User: The target is a Peptostreptococcus cAMP-binding domain, of the kind found in CRP or the regulatory subunits of cAMP-dependent protein kinases.

Target sequence: MDFEFLTKIKAFRGIDADDLEKLFDWLGYEIRRYSKGDIILMAGDKVSSMGIVLTGSVNIESNDVWGNKSIFDNVASGQAFAEVYACADDEELMVDVVANESCEIVFLKMSRLFDSEKYTAHYQDKLALNLLKIMSLKNLNLSRKIYHVSSKSIRGRIVSYLSYLSRKLEGKIIEIPYNRQQLSDYLCVDRSALSNELSKMQKEGLIKYNKNKFEIISKYDFEI

Starting minibinder: SDRREAIREILAAVAAIYSRLKKPPEERFDNLPEATLREQRREQRTMAQMMDALSESPDEEEREAIEEALRAVRAARRRVDRMLRRKRRR

All structures and binding changes here are computed predictions, unconfirmed by measurement.

With binder mutations R8->K, F29->Y and L37->K, is the variant stronger or weaker than the starting reference?

Advisor: Much weaker, by prediction, with no reliable placement on the target. Only F29 has a steady contact beforehand, against target I146, but the three effects cannot be separated.

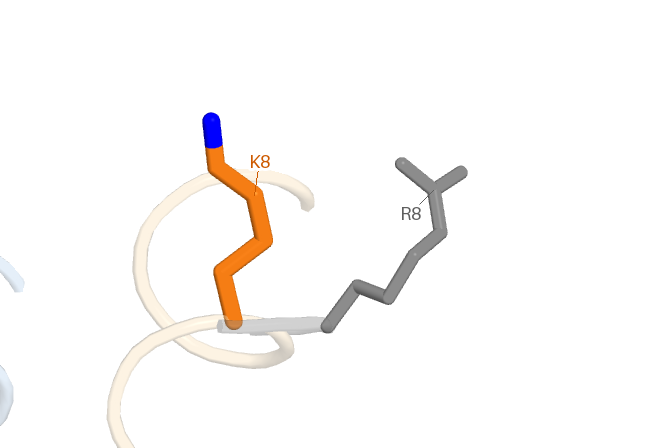
R8->K, with no target residue nearby; close-ups show old side chains in gray, new ones in orange and target residues in blue. Throughout, dashed lines are the polar contacts of just the one model drawn; the description keeps to bonds found in a majority of the models.

User: Could R3->M, E43->D and D52->K weaken the interaction?

Advisor: Yes, they likely weaken it, and the binding mode becomes uncertain. Methionine cannot keep R3's salt bridge from helix 1 to target D125. That may contribute, though the two helix 3 mutations, at positions without steady contacts, could matter too.

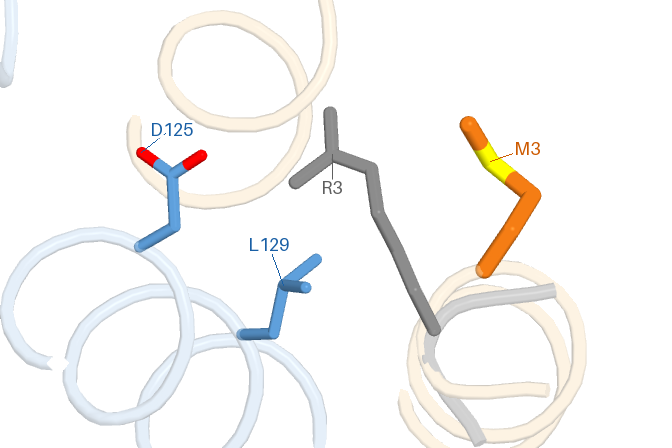
R3->M beside target D125 and L129.

User: Are I10->T, Q44->N and R45->Q favourable or unfavourable together?

Advisor: Favourable in the prediction, so this becomes the reference. Position 10 trades target L132 for L129, N44 keeps the hydrogen bond to target N139, and position 45 stays unengaged. The binder shifts: F29 and L32 leave target I146, while I17 gains target L137 and Y18 gains target S136 and N139. This closer engagement of helix 1 may explain the gain, which belongs to no single mutation.

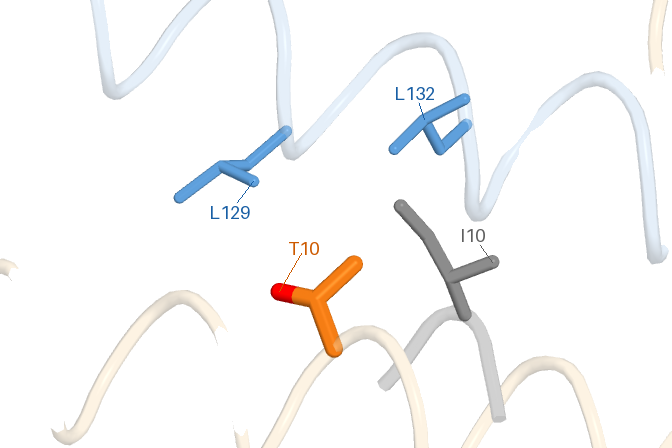
I10->T beside target L129 and L132.

User: Do R3->N and A35->L make it bind better?

Advisor: No, predicted binding is far worse. Neutral N3 only grazes target H122 and D125, losing the salt bridge, and the bulkier L35 loses alanine's contact with target F72. The binder moves, pulling R28, L32 and P33 off target V149 and S150.

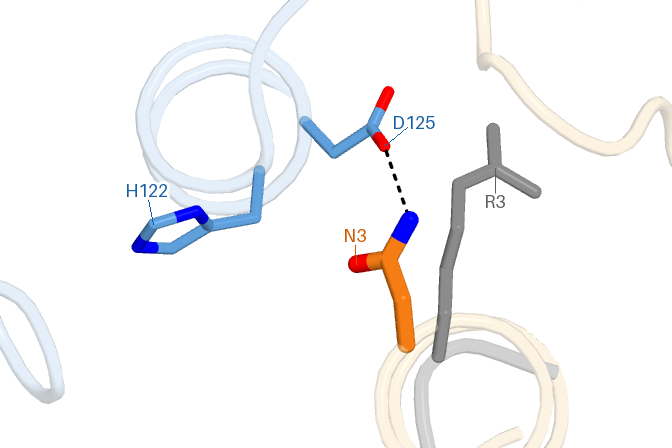
R3->N beside target H122 and D125.

User: Is the V14->L, R41->I variant stronger or weaker than the reference?

Advisor: It is expected to be much weaker, with no dependable docking. V14 in helix 1 rests against target L132, where leucine may fit poorly. R41 has no steady contact, but remains a possible contributor.

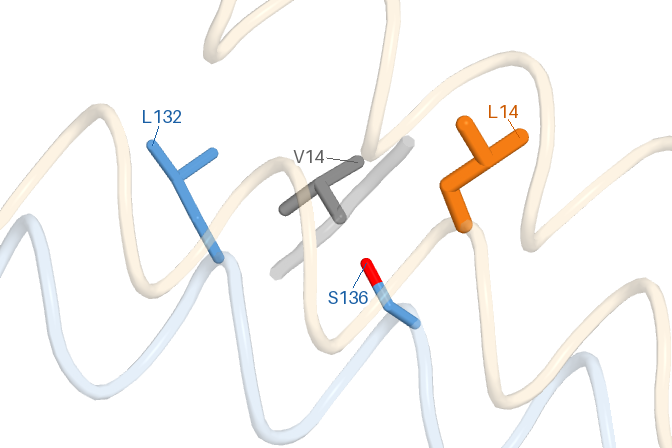
V14->L beside target L132 and S136.

User: Could L37->K alone weaken the interaction?

Advisor: Yes, likely by a lot, and the model cannot settle on a placement. In this reference, L37 in helix 3 lies against target I146, a hydrophobic partner that probably suits a charged lysine badly.

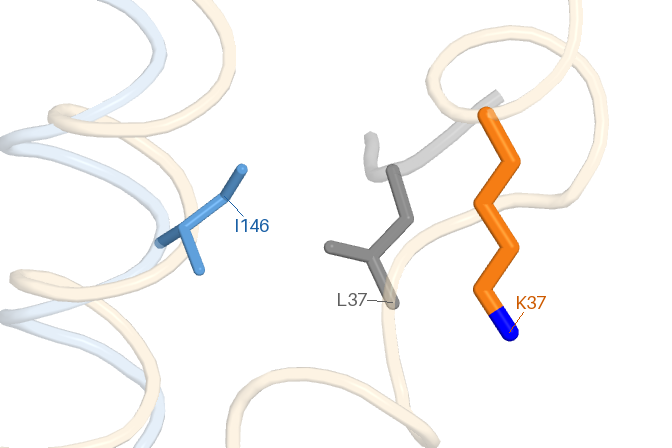
L37->K beside target I146.

User: Is Y18->H favourable or unfavourable?

Advisor: Strongly unfavourable in the model, leaving the complex ill-defined. Y18 leans on target S136 and hydrogen bonds to target N139. The shorter histidine may be unable to do both.

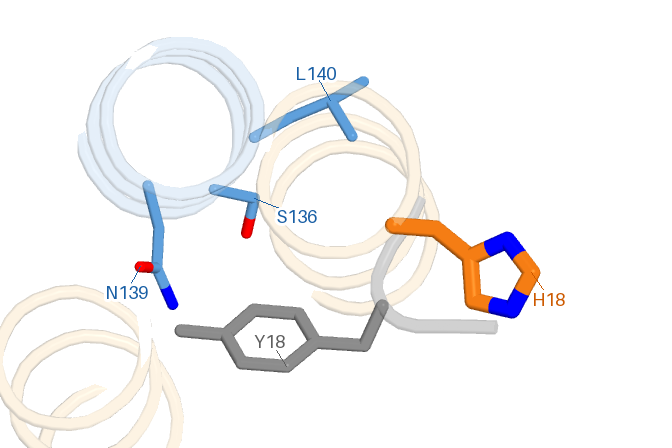
Y18->H beside target S136, N139 and L140.

User: Do V14->Q and R42->H improve binding?

Advisor: No, computed binding drops sharply, and no convincing arrangement emerges. Glutamine puts a polar group where valine meets target L132. R42 touches target Y85 and forms a salt bridge with target E91, which the shorter, mostly neutral histidine is unlikely to keep. Either could be responsible.

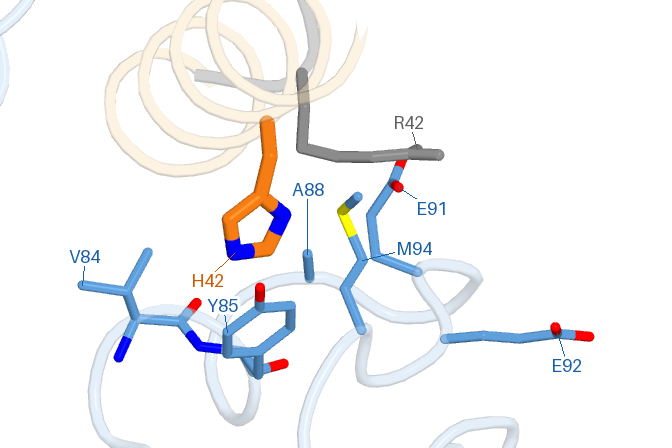
R42->H beside target V84, Y85, A88, E91, E92 and M94.

User: Is Y18->H with K22->S and F29->Y stronger or weaker than the reference?

Advisor: Neither; it is predicted to be about on par, and the reference stays. H18 only brushes target S136 and N139, and S22 loses lysine's backbone hydrogen bond to target S143 and its contact with target Y147. As the binder shifts, it also releases target L140 and S150, but Y29 and L32 gain target I146. That may compensate, so the cost of H18 seems to depend on context.

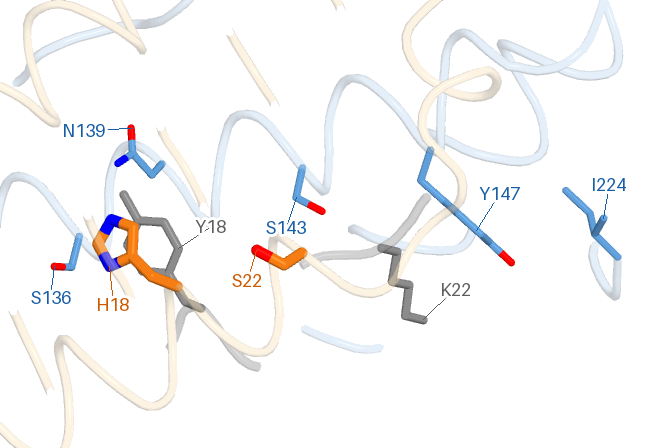
Y18->H and K22->S with target S136, N139, S143, Y147 and I224.

User: Could E26->P weaken the interaction?

Advisor: Yes, a large loss is predicted. Neither residue contacts the target steadily, but proline may distort helix 2. The binder shifts, losing K22's hydrogen bond to target S143, T46's to target V84, and R28's contact with target S150.

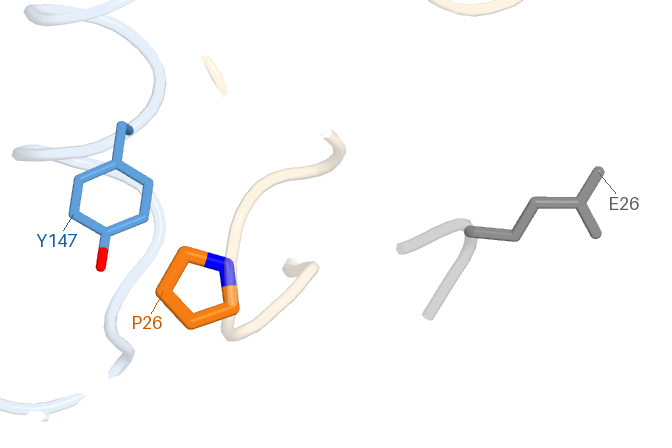
E26->P near target Y147.

User: Are K23->Q, P24->I and T36->D favourable or unfavourable?

Advisor: Very unfavourable, by prediction, with no trustworthy bound position. In the reference's loop, P24 sits against target Y147 and K23 skims it, while T36 touches target F72 and I146. A charge beside those hydrophobic residues could hurt, as could losing proline's rigidity.

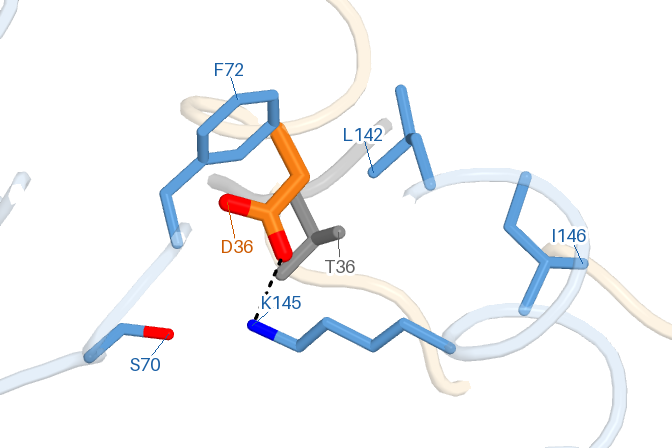
T36->D beside target S70, F72, L142, K145 and I146.

User: Does Q40->F make it bind better?

Advisor: No, it should bind far worse, and its placement is unresolved. Q40 in helix 3 hydrogen bonds to target N139 while touching target L142 and I146. Phenylalanine cannot make that bond and may crowd the site.

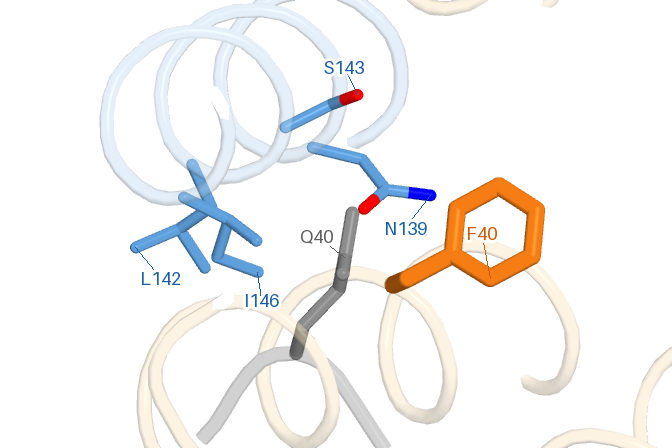
Q40->F beside target N139, L142, S143 and I146.

User: Is the A12->R, M51->V variant stronger or weaker than the reference?

Advisor: Stronger in the prediction, and it becomes the new reference. Position 12 has no steady contact either way, and V51 touches target L132 more lightly than methionine does. The contacts do not explain the gain.

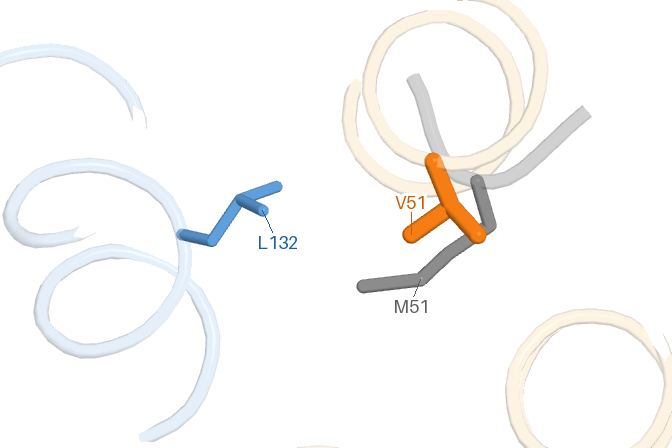
M51->V beside target L132.

User: Could V14->L on its own weaken the interaction?

Advisor: Yes, it likely weakens it greatly. Leucine still meets target L132, but the binder adopts a different pose, suggesting that the original fit has little room for a larger side chain.

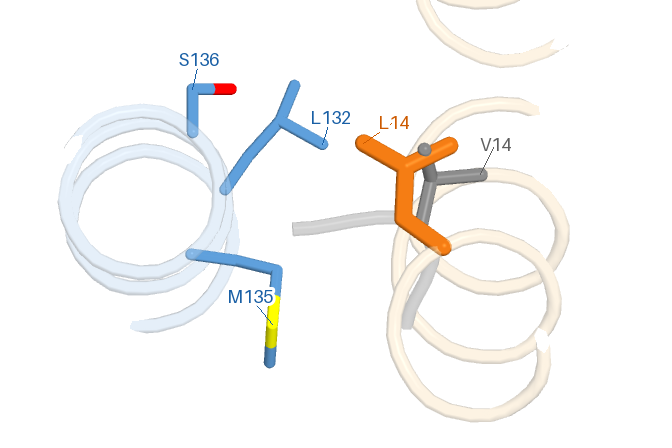
V14->L beside target L132, M135 and S136.

User: Is A48->L favourable or unfavourable?

Advisor: Favourable, as computed, so it is carried forward. Neither residue at this helix 3 position contacts the target steadily, yet K22 gains target Y147 and L32 gains target I146. The effect may be indirect, through the binder's own packing.

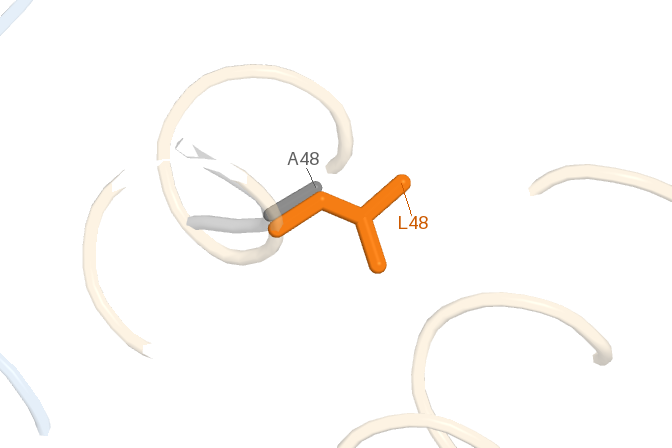
A48->L, with no target residue nearby.

User: Does F29->Y alone improve binding?

Advisor: No, predicted binding is much worse, in a different pose. Neither ring holds a steady target contact, so the cause is unclear. Y29 appears in an earlier neutral combination, so its effect may depend on the surrounding sequence.

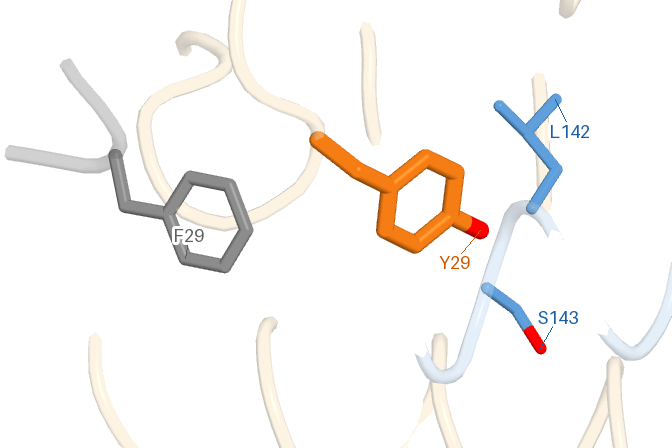
F29->Y near target L142 and S143.

User: Is the L21->A, E26->P, L37->K variant stronger or weaker than the reference?

Advisor: Far weaker, by prediction, with no credible docking. Alanine removes most of the loop side chain that meets target L140 and S143, and lysine replaces L37 against target I146. E26->P and L37->K each fare badly alone, so the cost of L21->A is unknown.

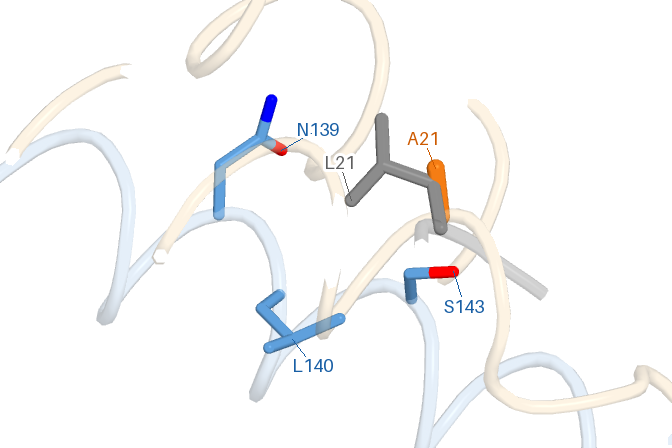
L21->A beside target N139, L140 and S143.

User: Which design is best overall?

Advisor: The one carrying I10->T, A12->R, Q44->N, R45->Q, A48->L and M51->V. It is predicted to bind far better than the start, with a confidently modelled interface.

Final sequence: SDRREAIRETLRAVAAIYSRLKKPPEERFDNLPEATLREQRRENQTMLQMVDALSESPDEEEREAIEEALRAVRAARRRVDRMLRRKRRR

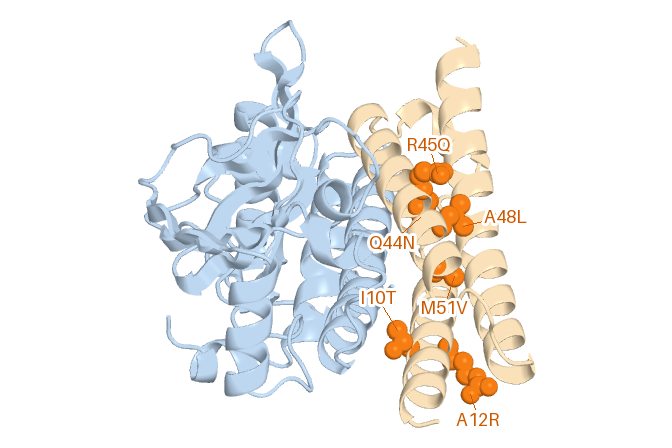
The final complex, with the target pale blue, the binder pale orange and side chains that differ from the start as orange spheres.

User: What does this target want from a binder?

Advisor: The predictions favor hydrophobic cover along the target's helical stretch from L129 to I146. Binder I7, V14, I17, L21, L37, M47, M50 and L54 supply it, with single mutations supporting compact valine at 14 and leucine at 37. Target N139 takes hydrogen bonds from binder Y18, Q40 and N44, favoring polar groups with suitable reach.

Binder R3 and R42 pair with target D125 and E91, and the binder's A35 and T36 fit against target F72, though these positions are only mutated in combinations. Binder L48 is favored despite having no steady target contact.

The predictions argue against extra bulk at 14, lysine at 37, an aromatic ring in place of Q40 and proline in helix 2 at 26. They also disfavor Y18->H or F29->Y alone.